Target, nitrilotriacetate monooxygenase component B: MSAAHAFEPSPDHSRDLRTAFGCFGTGVTVICAQTPDGPVGMTANSFSAISLDPPLVLWAPSSSSKRHAAFVSAEHFCVHILAADQLSMARHFASNGTDFDAFDWYKGPLGAPTLRGCIAEFHCDTDAIHPAGDHSLILGLVRRVVHRANGKNGLLFDQSRFGQFSPTGPADQ

Starting minibinder: MKEKDIEKIEGLLLDYQVDDPEEMFKKLIKLGVSVEAQYEYFKEDKSIKKQLLKVLKKRGIKVKE

Predicted starting complex, target first:
């Protein structure tokens, strides 16, 4: 057995901390908001469902991103849960927040830009914003949901790799 | 492609919330991801490929398309 790697978090250990965080597999989202200068989108894996009553979700843009101001000032936003076959969309909005012409999009029911074909969409009012170190926590009150029960797996991110779910139990038998 | 190059690229995409293609290119070079590896990873994404090729042309770097 390999020995465990123990360390105290510090700026000198930020890569080790990122690696440890990455052991917690997540889904992948694109969050979109409308600004006076046009639509903005951001790929993120910080999404979490928080509450059913009221229906609340959260996600967290980095304070150092040029896109941060757009999201903290937005009255509405849309969270898109990506399917495993939408890796190109995840790549795009990870590095390009404003070029929506690469994808089929429209203004959603609350005015936020909305991307087609995702397995789920959460159309949100911005409910609260909290500073959280080098990120802001953004709570959304979910006003409308679209769920596409089409059998597609969600896009996952685990240990610095994109992937999709593969069941490990005997239920596959 | 080398597994470690893919891990560096995909980690950067989610960990840094990079704001533009030139910033992405420079950070990947600093992580040791070659121009060729970046092209191979992104060539199937039309928009990112176009942006990467634009950054490479500005810097006088050529790749086979």
């Amino acid at each position: 057995m390999s020995a465990a790697h123990a360390f105290e978090p510090s700026p000198d250990h930020s890569r080790d901390l990122r690696t440890a965080f990455g052991c917690f597999g997540t889904g992948v989202t694109v969050i979109c908001a409308q600004t006076p200068d046009g639509p903005v989108g951001m790929t993120a894996n910080s999404f979490s469902a928080i509450s059913l009553d009221p229906p609340l979700v959260l996600w967290a843009p980095s304070s150092s991103s040029k896109r941060h101001a757009a999201f903290v000032s937005a009255e509405h936003f849309c969270v898109h849960i990506l399917a495993a076959d939408q890796l190109s969309m995840a790549r795009h909005f990870a590095s390009n927040g404003t070029d929506f012409d690469a994808f089929d999009w429209y203004k959603g029911p609350l005015g936020a830009p909305t991307l087609r074909g995702c397995i789920a969409e959460f159309h949100c009012d911005t409910d609260a914003i909290h500073p959280a170190g080098d990120h802001s926590l953004i709570l959304g009150l979910v006003r409308r949901v679209v769920h596409r029960a089409n059998g597609k797996n969600g896009l996952l991110f685990d240990q610095s790799r994109f992937g999709q779910f593969s069941p490990t139990g005997p239920a596959d038998q | 492609m080398k597994e470690k190059d893919i891990e560096k690229i995909e980690g950067l995409l989610l960990d840094y919330q990079v704001d533009d293609p030139e910033e992405m290119f420079k950070k990947l070079i600093k992580l040791g991801v070659s121009v060729e590896a970046q092209y191979e990873y992104f060539k199937e994404d039309k928009s990112i490929k176009k942006q990467l090729l634009k950054v490479l042309k500005k810097r006088g770097i050529k790749v086979k398309e």

All structures and binding outcomes here are computed predictions, not laboratory measurements.

## Candidate 1: Leu13Tyr

Does the binder bind better after Leu13Tyr?

Prediction: No, it binds worse than the starting design, which remains the parent, the best design so far. In the binder's first helix, Leu13 rests against the target's Ala94. Tyrosine also reaches the target's Arg91 and Phe162, but binder Gln17 and Met24 lose contacts. The larger ring may shift its neighbors out of place.

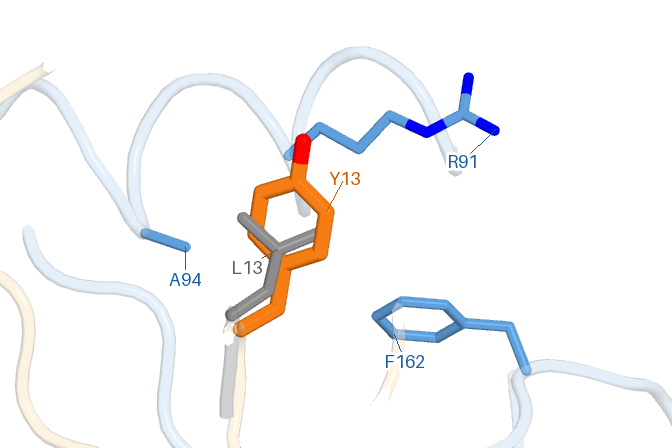
Leu13Tyr beside the target's Arg91, Ala94 and Phe162, with the old side chain gray, the new one orange and target residues blue. Throughout, dashed lines are the polar contacts of just the one model drawn; the text counts only contacts that most of the models share.

## Candidate 2: Asp15Pro and Pro21Glu

Briefly, what do Asp15Pro and Pro21Glu together do to binding?

Prediction: They impair it, and neither is kept. Asp15, at the end of helix 1, makes a backbone hydrogen bond to the target's Arg18. Proline loses this and only grazes the target's Asn45. In helix 2, Glu21 gains a hydrogen bond to the target's Asn96, while binder Asp19 loses its salt bridge to the target's Arg67. Proline's rigid backbone may be the problem, but the pair cannot be separated.

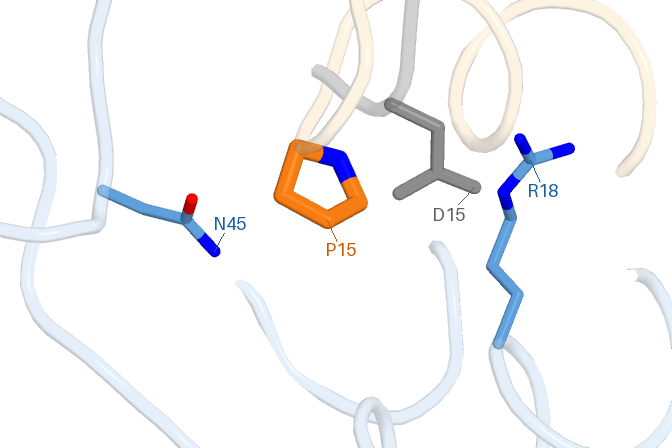
Asp15Pro with the target's Arg18 and Asn45.

## Candidate 3: Val18Ile

Would Val18Ile hurt the binder's grip on the target?

Prediction: No, binding should hold about steady, so the parent stays. Val18, in the loop after helix 1, hydrogen-bonds through its backbone to the target's Arg67. Isoleucine lacks that bond and just brushes the target's Ala94, while binder Ser47 gains a bond to the target's Asn96. These changes may offset each other.

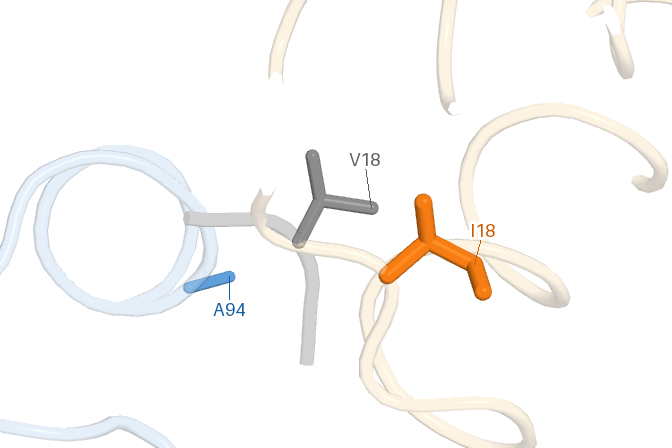
Val18Ile near the target's Ala94.

## Candidate 4: Leu14Thr

Assume Leu14Thr is introduced. Does binding drop?

Prediction: Yes, it drops, and leucine is retained. From helix 1, Leu14 nestles among the target's Thr43, Ala44, Asn45, Phe157 and Phe162. Threonine keeps only the phenylalanines, and binder Asp15 and Tyr16 let go of the target's Arg18. A shorter, more polar side chain probably leaves this largely nonpolar pocket underfilled.

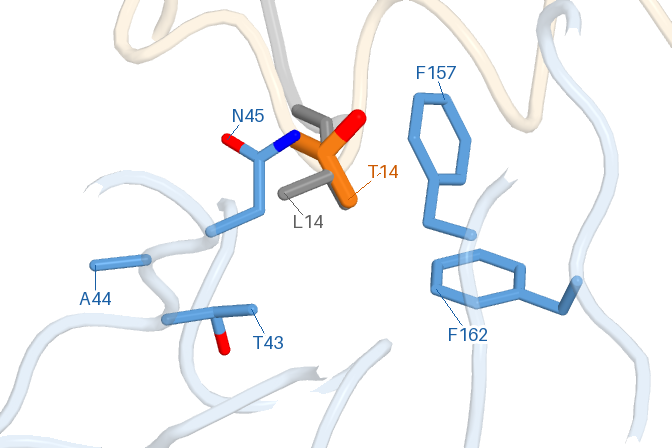
Leu14Thr among the target's Thr43, Ala44, Asn45, Phe157 and Phe162.

## Candidate 5: Asp19Gln

What happens to binding when the binder carries Asp19Gln?

Prediction: It probably deteriorates, so the parent is unchanged. The binder's loop residue Asp19 hydrogen-bonds to the target's Ser65 and the backbone of Lys66, and forms a salt bridge with Arg67. Glutamine still lies against Lys66 but trades those bonds for one to the target's Ser64 backbone. A short, negative side chain seems better matched to this positive patch.

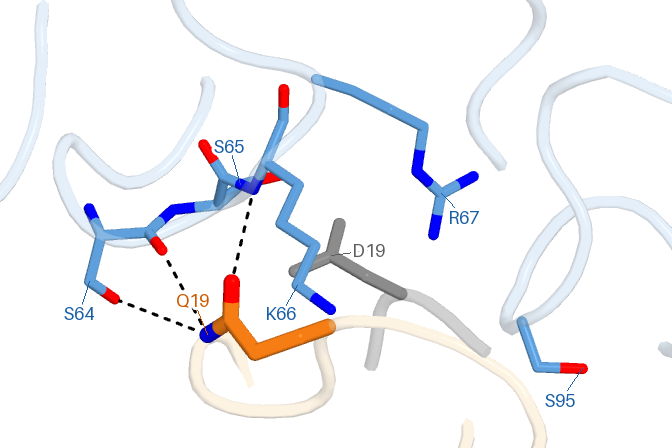
Asp19Gln with the target's Ser64, Ser65, Lys66, Arg67 and Ser95.

## Candidate 6: Asp20Thr

Is binding better after Asp20Thr, or not?

Prediction: Better, yes, and this candidate becomes the parent. Asp20, in the same binder loop, only skims the target's Lys66 and Ser95. With threonine, the backbone hydrogen-bonds to the backbone of Ser95. Since the side chain does not make this bond, threonine may help by shaping the loop.

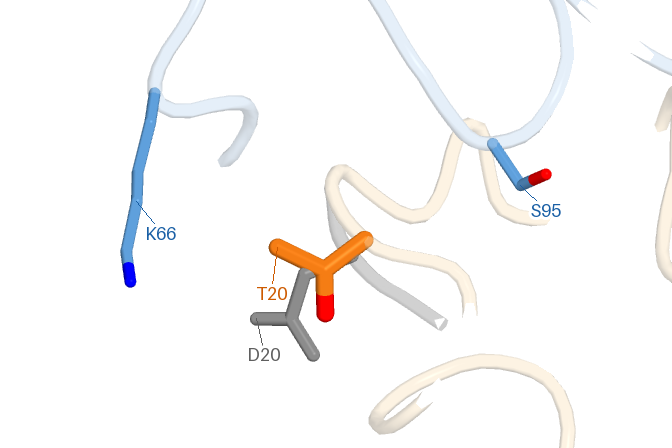
Asp20Thr near the target's Lys66 and Ser95.

## Candidate 7: Leu13Glu

In short, how does Leu13Glu affect binding?

Prediction: It impairs it severely and is dropped. In the current parent, Leu13 lies against the target's Ala94 and Phe162. The glutamate variant cannot be placed reliably on the target, so its contacts are unknown. Burying a charge against these nonpolar groups is a likely cost.

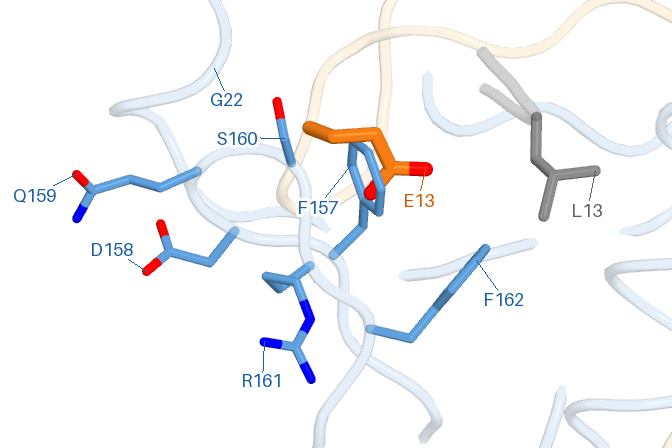
Leu13Glu laid onto the parent's pose, with the target's Gly22 and the stretch from Phe157 to Phe162.

## Candidate 8: Asp15Asn and Met24Gln

Would Asp15Asn with Met24Gln weaken the binder's hold?

Prediction: No, they should strengthen it, and both enter the parent. Asn15 preserves the backbone bond to the target's Arg18, adding contact with its Phe157 and a hydrogen bond to its Ser160. In helix 2, Gln24 sits against the target's Ser95 as methionine does, but also hydrogen-bonds to it. Neutral amides plausibly suit these serines, though neither substitution can be credited alone.

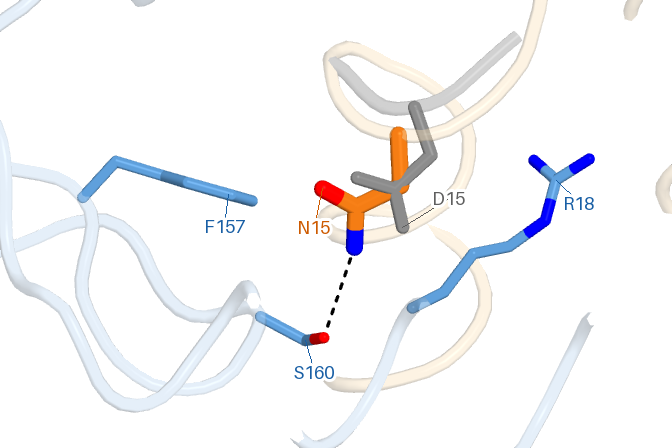
Asp15Asn with the target's Arg18, Phe157 and Ser160.

## Candidate 9: Thr20Asp

Suppose the binder takes Thr20Asp. Does binding fall?

Prediction: Yes, it falls, so Thr20 stays. Restoring aspartate creates a salt bridge with the target's Lys66 but removes the backbone bond to its Ser95, and binder Leu13, Asn15 and Val18 lose contacts. As in candidate 6, seating the loop against Ser95 appears to be worth more than a charge near Lys66.

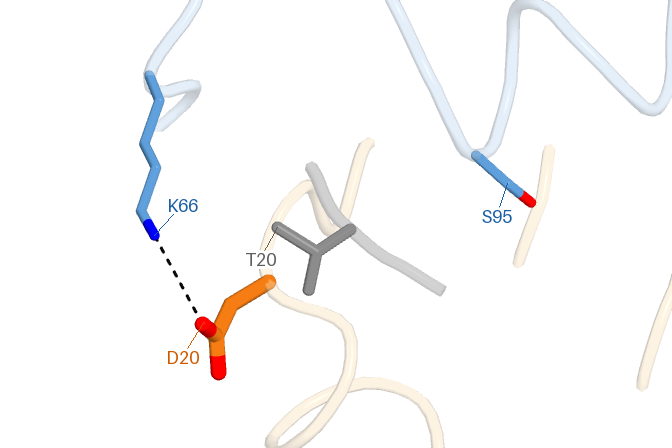
Thr20Asp beside the target's Lys66 and Ser95.

## Candidate 10: Ile48Ser

What becomes of binding when the binder carries Ile48Ser?

Prediction: It probably improves, and Ser48 is carried forward. Ile48, in helix 4, presses against the target's Arg91, which serine hardly reaches. Meanwhile, binder Ser47 and Gln51 gain hydrogen bonds to the target's His92 and Asn96, respectively. Removing bulk may let helix 4 settle where its polar side chains find partners.

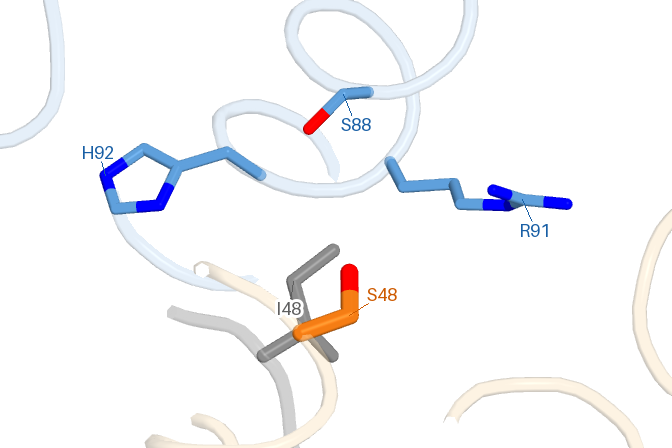
Ile48Ser facing the target's Ser88, Arg91 and His92.

## Candidate 11: Asp19Met

Does Asp19Met make binding better?

Prediction: No, it makes it far worse, and aspartate stays. Methionine cannot reproduce Asp19's hydrogen bonding and charge pairing with the target's Ser65, Lys66 and Arg67, and no dependable bound arrangement emerges. Together with the milder loss for glutamine, this suggests that the site needs polarity and prefers a negative charge.

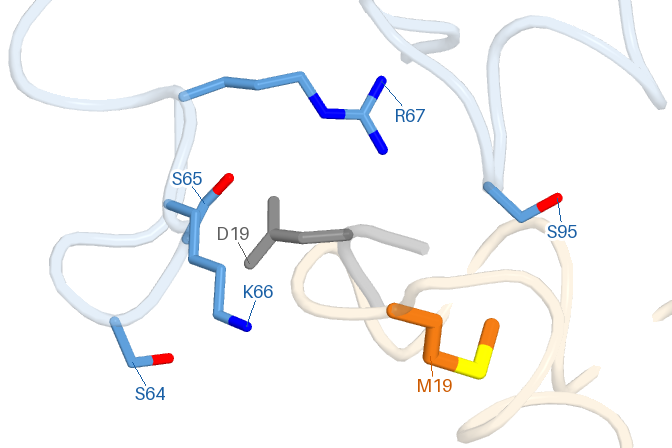
Asp19Met with the target's Ser64, Ser65, Lys66, Arg67 and Ser95.

## Candidate 12: Glu7Asp and Pro21Thr

Briefly, what is the effect of Glu7Asp plus Pro21Thr on binding?

Prediction: They impair it greatly, and both are discarded. In the parent, Glu7 of helix 1 lies at the fringe of the target's Gln159, Ser160 and Arg161, while Pro21 grazes its Ser95 and Asn96. The variant has no trustworthy placement, and such light contacts do not explain the loss. Either substitution might disturb the binder's own helices.

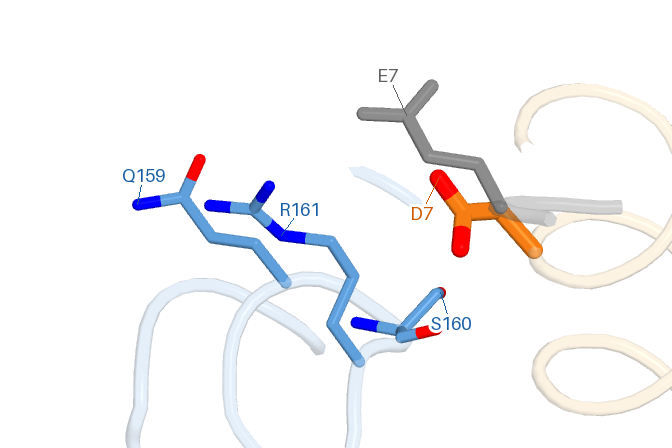
Glu7Asp near the target's Gln159, Ser160 and Arg161.

## Candidate 13: Ser48Phe

Would Ser48Phe loosen the binder's grip?

Prediction: Yes, it should weaken binding sharply, so serine remains. Ser48 is only just within reach of the target's Arg91. Despite its size, phenylalanine makes merely glancing contact with the target's Arg91, His92 and Ser95. The contacts alone do not account for so large a drop, but the advantage of serine over both isoleucine and phenylalanine suggests that bulk is unwelcome here.

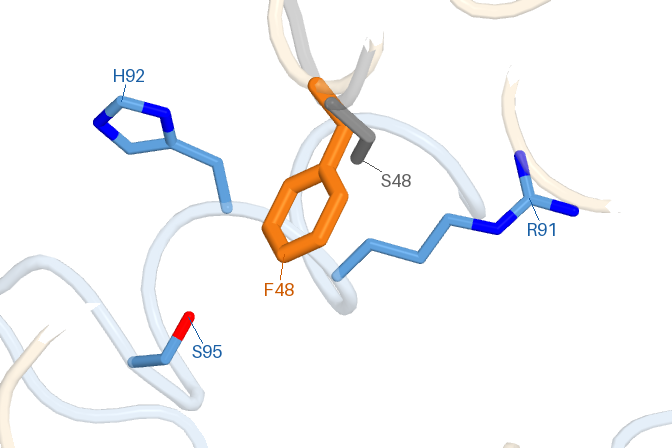
Ser48Phe facing the target's Arg91, His92 and Ser95.

## Candidate 14: Gln17His and Asp45Ser

Assume Gln17His and Asp45Ser are introduced together. Does binding decline?

Prediction: Yes, it declines, and the parent stands. The binder's loop residue Gln17 lies along the target's Ser62 and Ser65, whereas histidine retains only Ser62. In the loop before helix 4, Asp45 hydrogen-bonds to the target's Ser88 and forms a salt bridge with its Arg91. Serine hydrogen-bonds to both but lacks the charge. Either loss could be responsible.

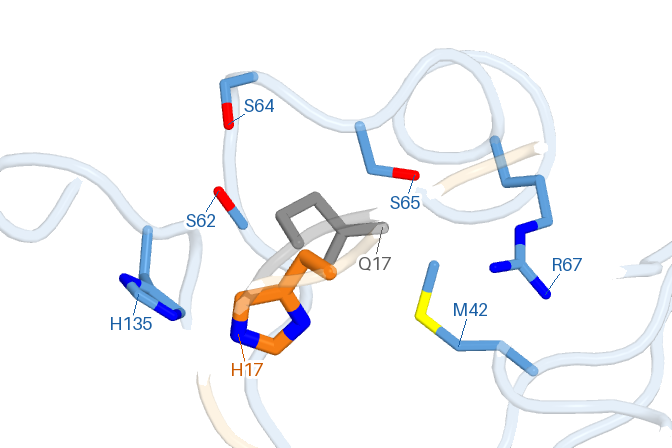
Gln17His with the target's Met42, Ser62, Ser64, Ser65, Arg67 and His135.

## Candidate 15: Leu14Phe

How does binding fare when the binder carries Leu14Phe?

Prediction: It probably deteriorates a great deal, and the substitution is rejected. By now, Leu14's pocket also includes the target's Val28. Phenylalanine keeps most of these neighbors but loses the target's Thr43, and binder Asn15 parts from the target's Arg18, Phe157 and Ser160. The ring may fit too poorly for the end of helix 1 to stay seated.

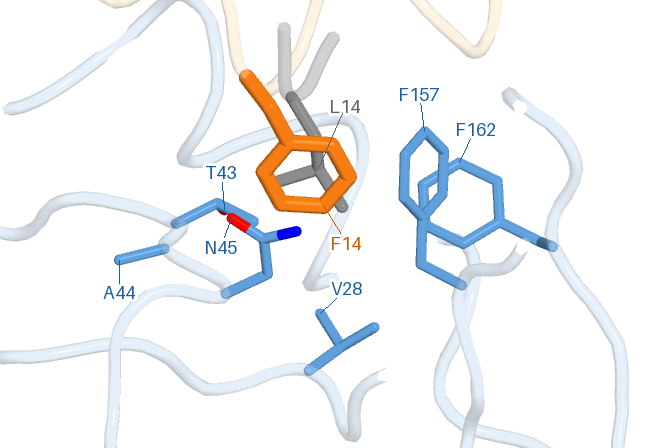
Leu14Phe among the target's Val28, Thr43, Ala44, Asn45, Phe157 and Phe162.

## Candidate 16: Glu7Arg

Is binding better with Glu7Arg, or not?

Prediction: Not better but about the same, so Glu7 is kept. Where glutamate makes only marginal contact, arginine hydrogen-bonds to the backbone of the target's Gln159 and leans on its Arg161. Tolerance of a charge reversal suggests that this edge position contributes little, although repulsion between the arginines could be cancelling a gain.

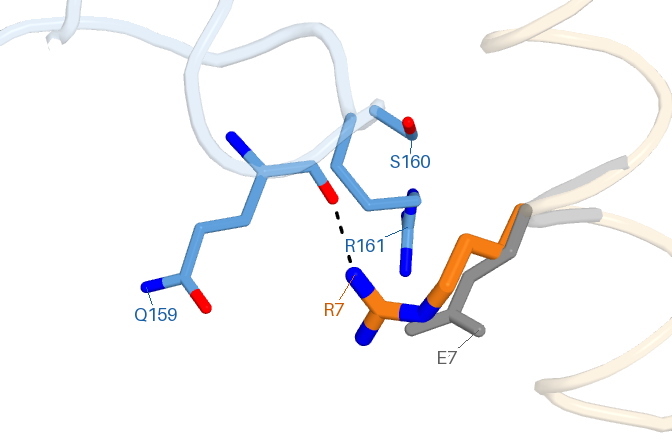
Glu7Arg beside the target's Gln159, Ser160 and Arg161.

## Candidate 17: Tyr16Phe and Asp45Gln

In short, what do Tyr16Phe and Asp45Gln do to binding?

Prediction: They impair it heavily, and neither is adopted. In the parent, the loop residue Tyr16 rests on the target's Arg18, and Asp45 engages the target's Ser88 and Arg91. The variant loses a hydroxyl and a negative charge, and its position on the target is too uncertain to interpret. As in candidate 14, losing the Arg91 salt bridge is a possible cause, but it is not isolated.

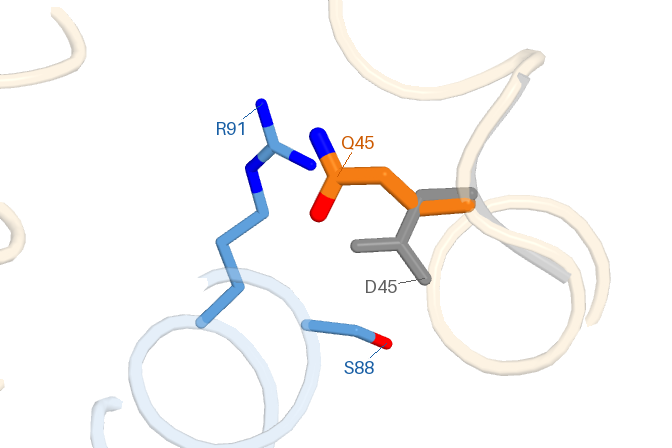
Asp45Gln laid onto the parent's pose, with the target's Ser88 and Arg91.

## Candidate 18: Leu14His

Would Leu14His hurt the binder's hold on the target?

Prediction: Yes, it should weaken binding drastically, so leucine stays. Histidine hydrogen-bonds to the target's Asn45 and still meets its Phe157, but gives up the target's Val28, Thr43, Ala44 and Phe162. The new polar bond apparently cannot repay the lost packing. With threonine and phenylalanine also faring worse, the pocket seems to select for both shape and nonpolar character.

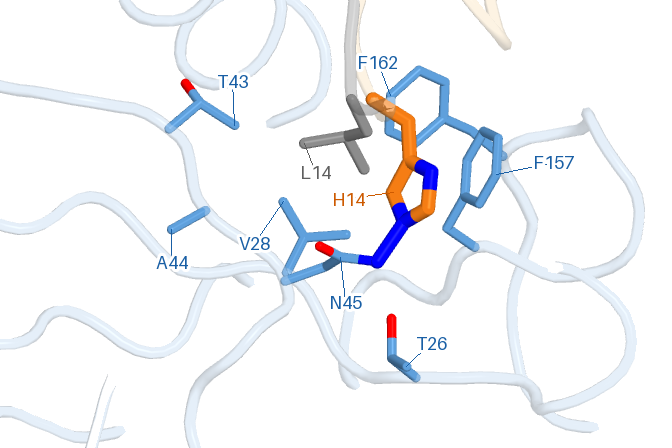
Leu14His among the target's Thr26, Val28, Thr43, Ala44, Asn45, Phe157 and Phe162.

## What the predictions favor

The best design is candidate 10, which carries Asp15Asn, Asp20Thr, Met24Gln and Ile48Ser and is predicted to bind far better than the start.

Its sequence: MKEKDIEKIEGLLLNYQVDTPEEQFKKLIKLGVSVEAQYEYFKEDKSSKKQLLKVLKKRGIKVKE

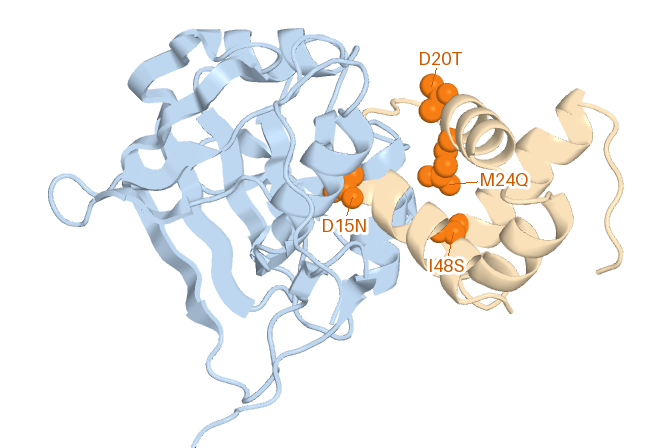
The whole final complex, with the target pale blue, the binder pale orange and side chains that differ from the start as orange spheres.

The predictions favor leucine at binder position 14, filling the pocket lined by the target's Val28, Thr43, Ala44, Asn45, Phe157 and Phe162, and another at 13, against the target's Ala94 and Phe162. In the following loop, they favor aspartate at 19 for the target's Ser65, Lys66 and Arg67, and threonine at 20, where the backbone meets the target's Ser95. The amides Asn15 and Gln24 are favored as a pair, and a small serine is preferred at 48.

Binder Glu3 and Glu10 pair with the target's Arg161, and Tyr41 and Phe42 meet its Arg91, but these go untested. Binder Tyr16, Gln17, Pro21 and Asp45 are changed only in pairs that fare worse, so keeping them is prudent rather than established. Position 7 tolerates arginine, and position 18 isoleucine.

The modelled outcomes argue against rings or polar groups at binder positions 13 and 14, loss of the charge at 19, aspartate at 20 and bulk at 48, even when the substitution brings a new contact.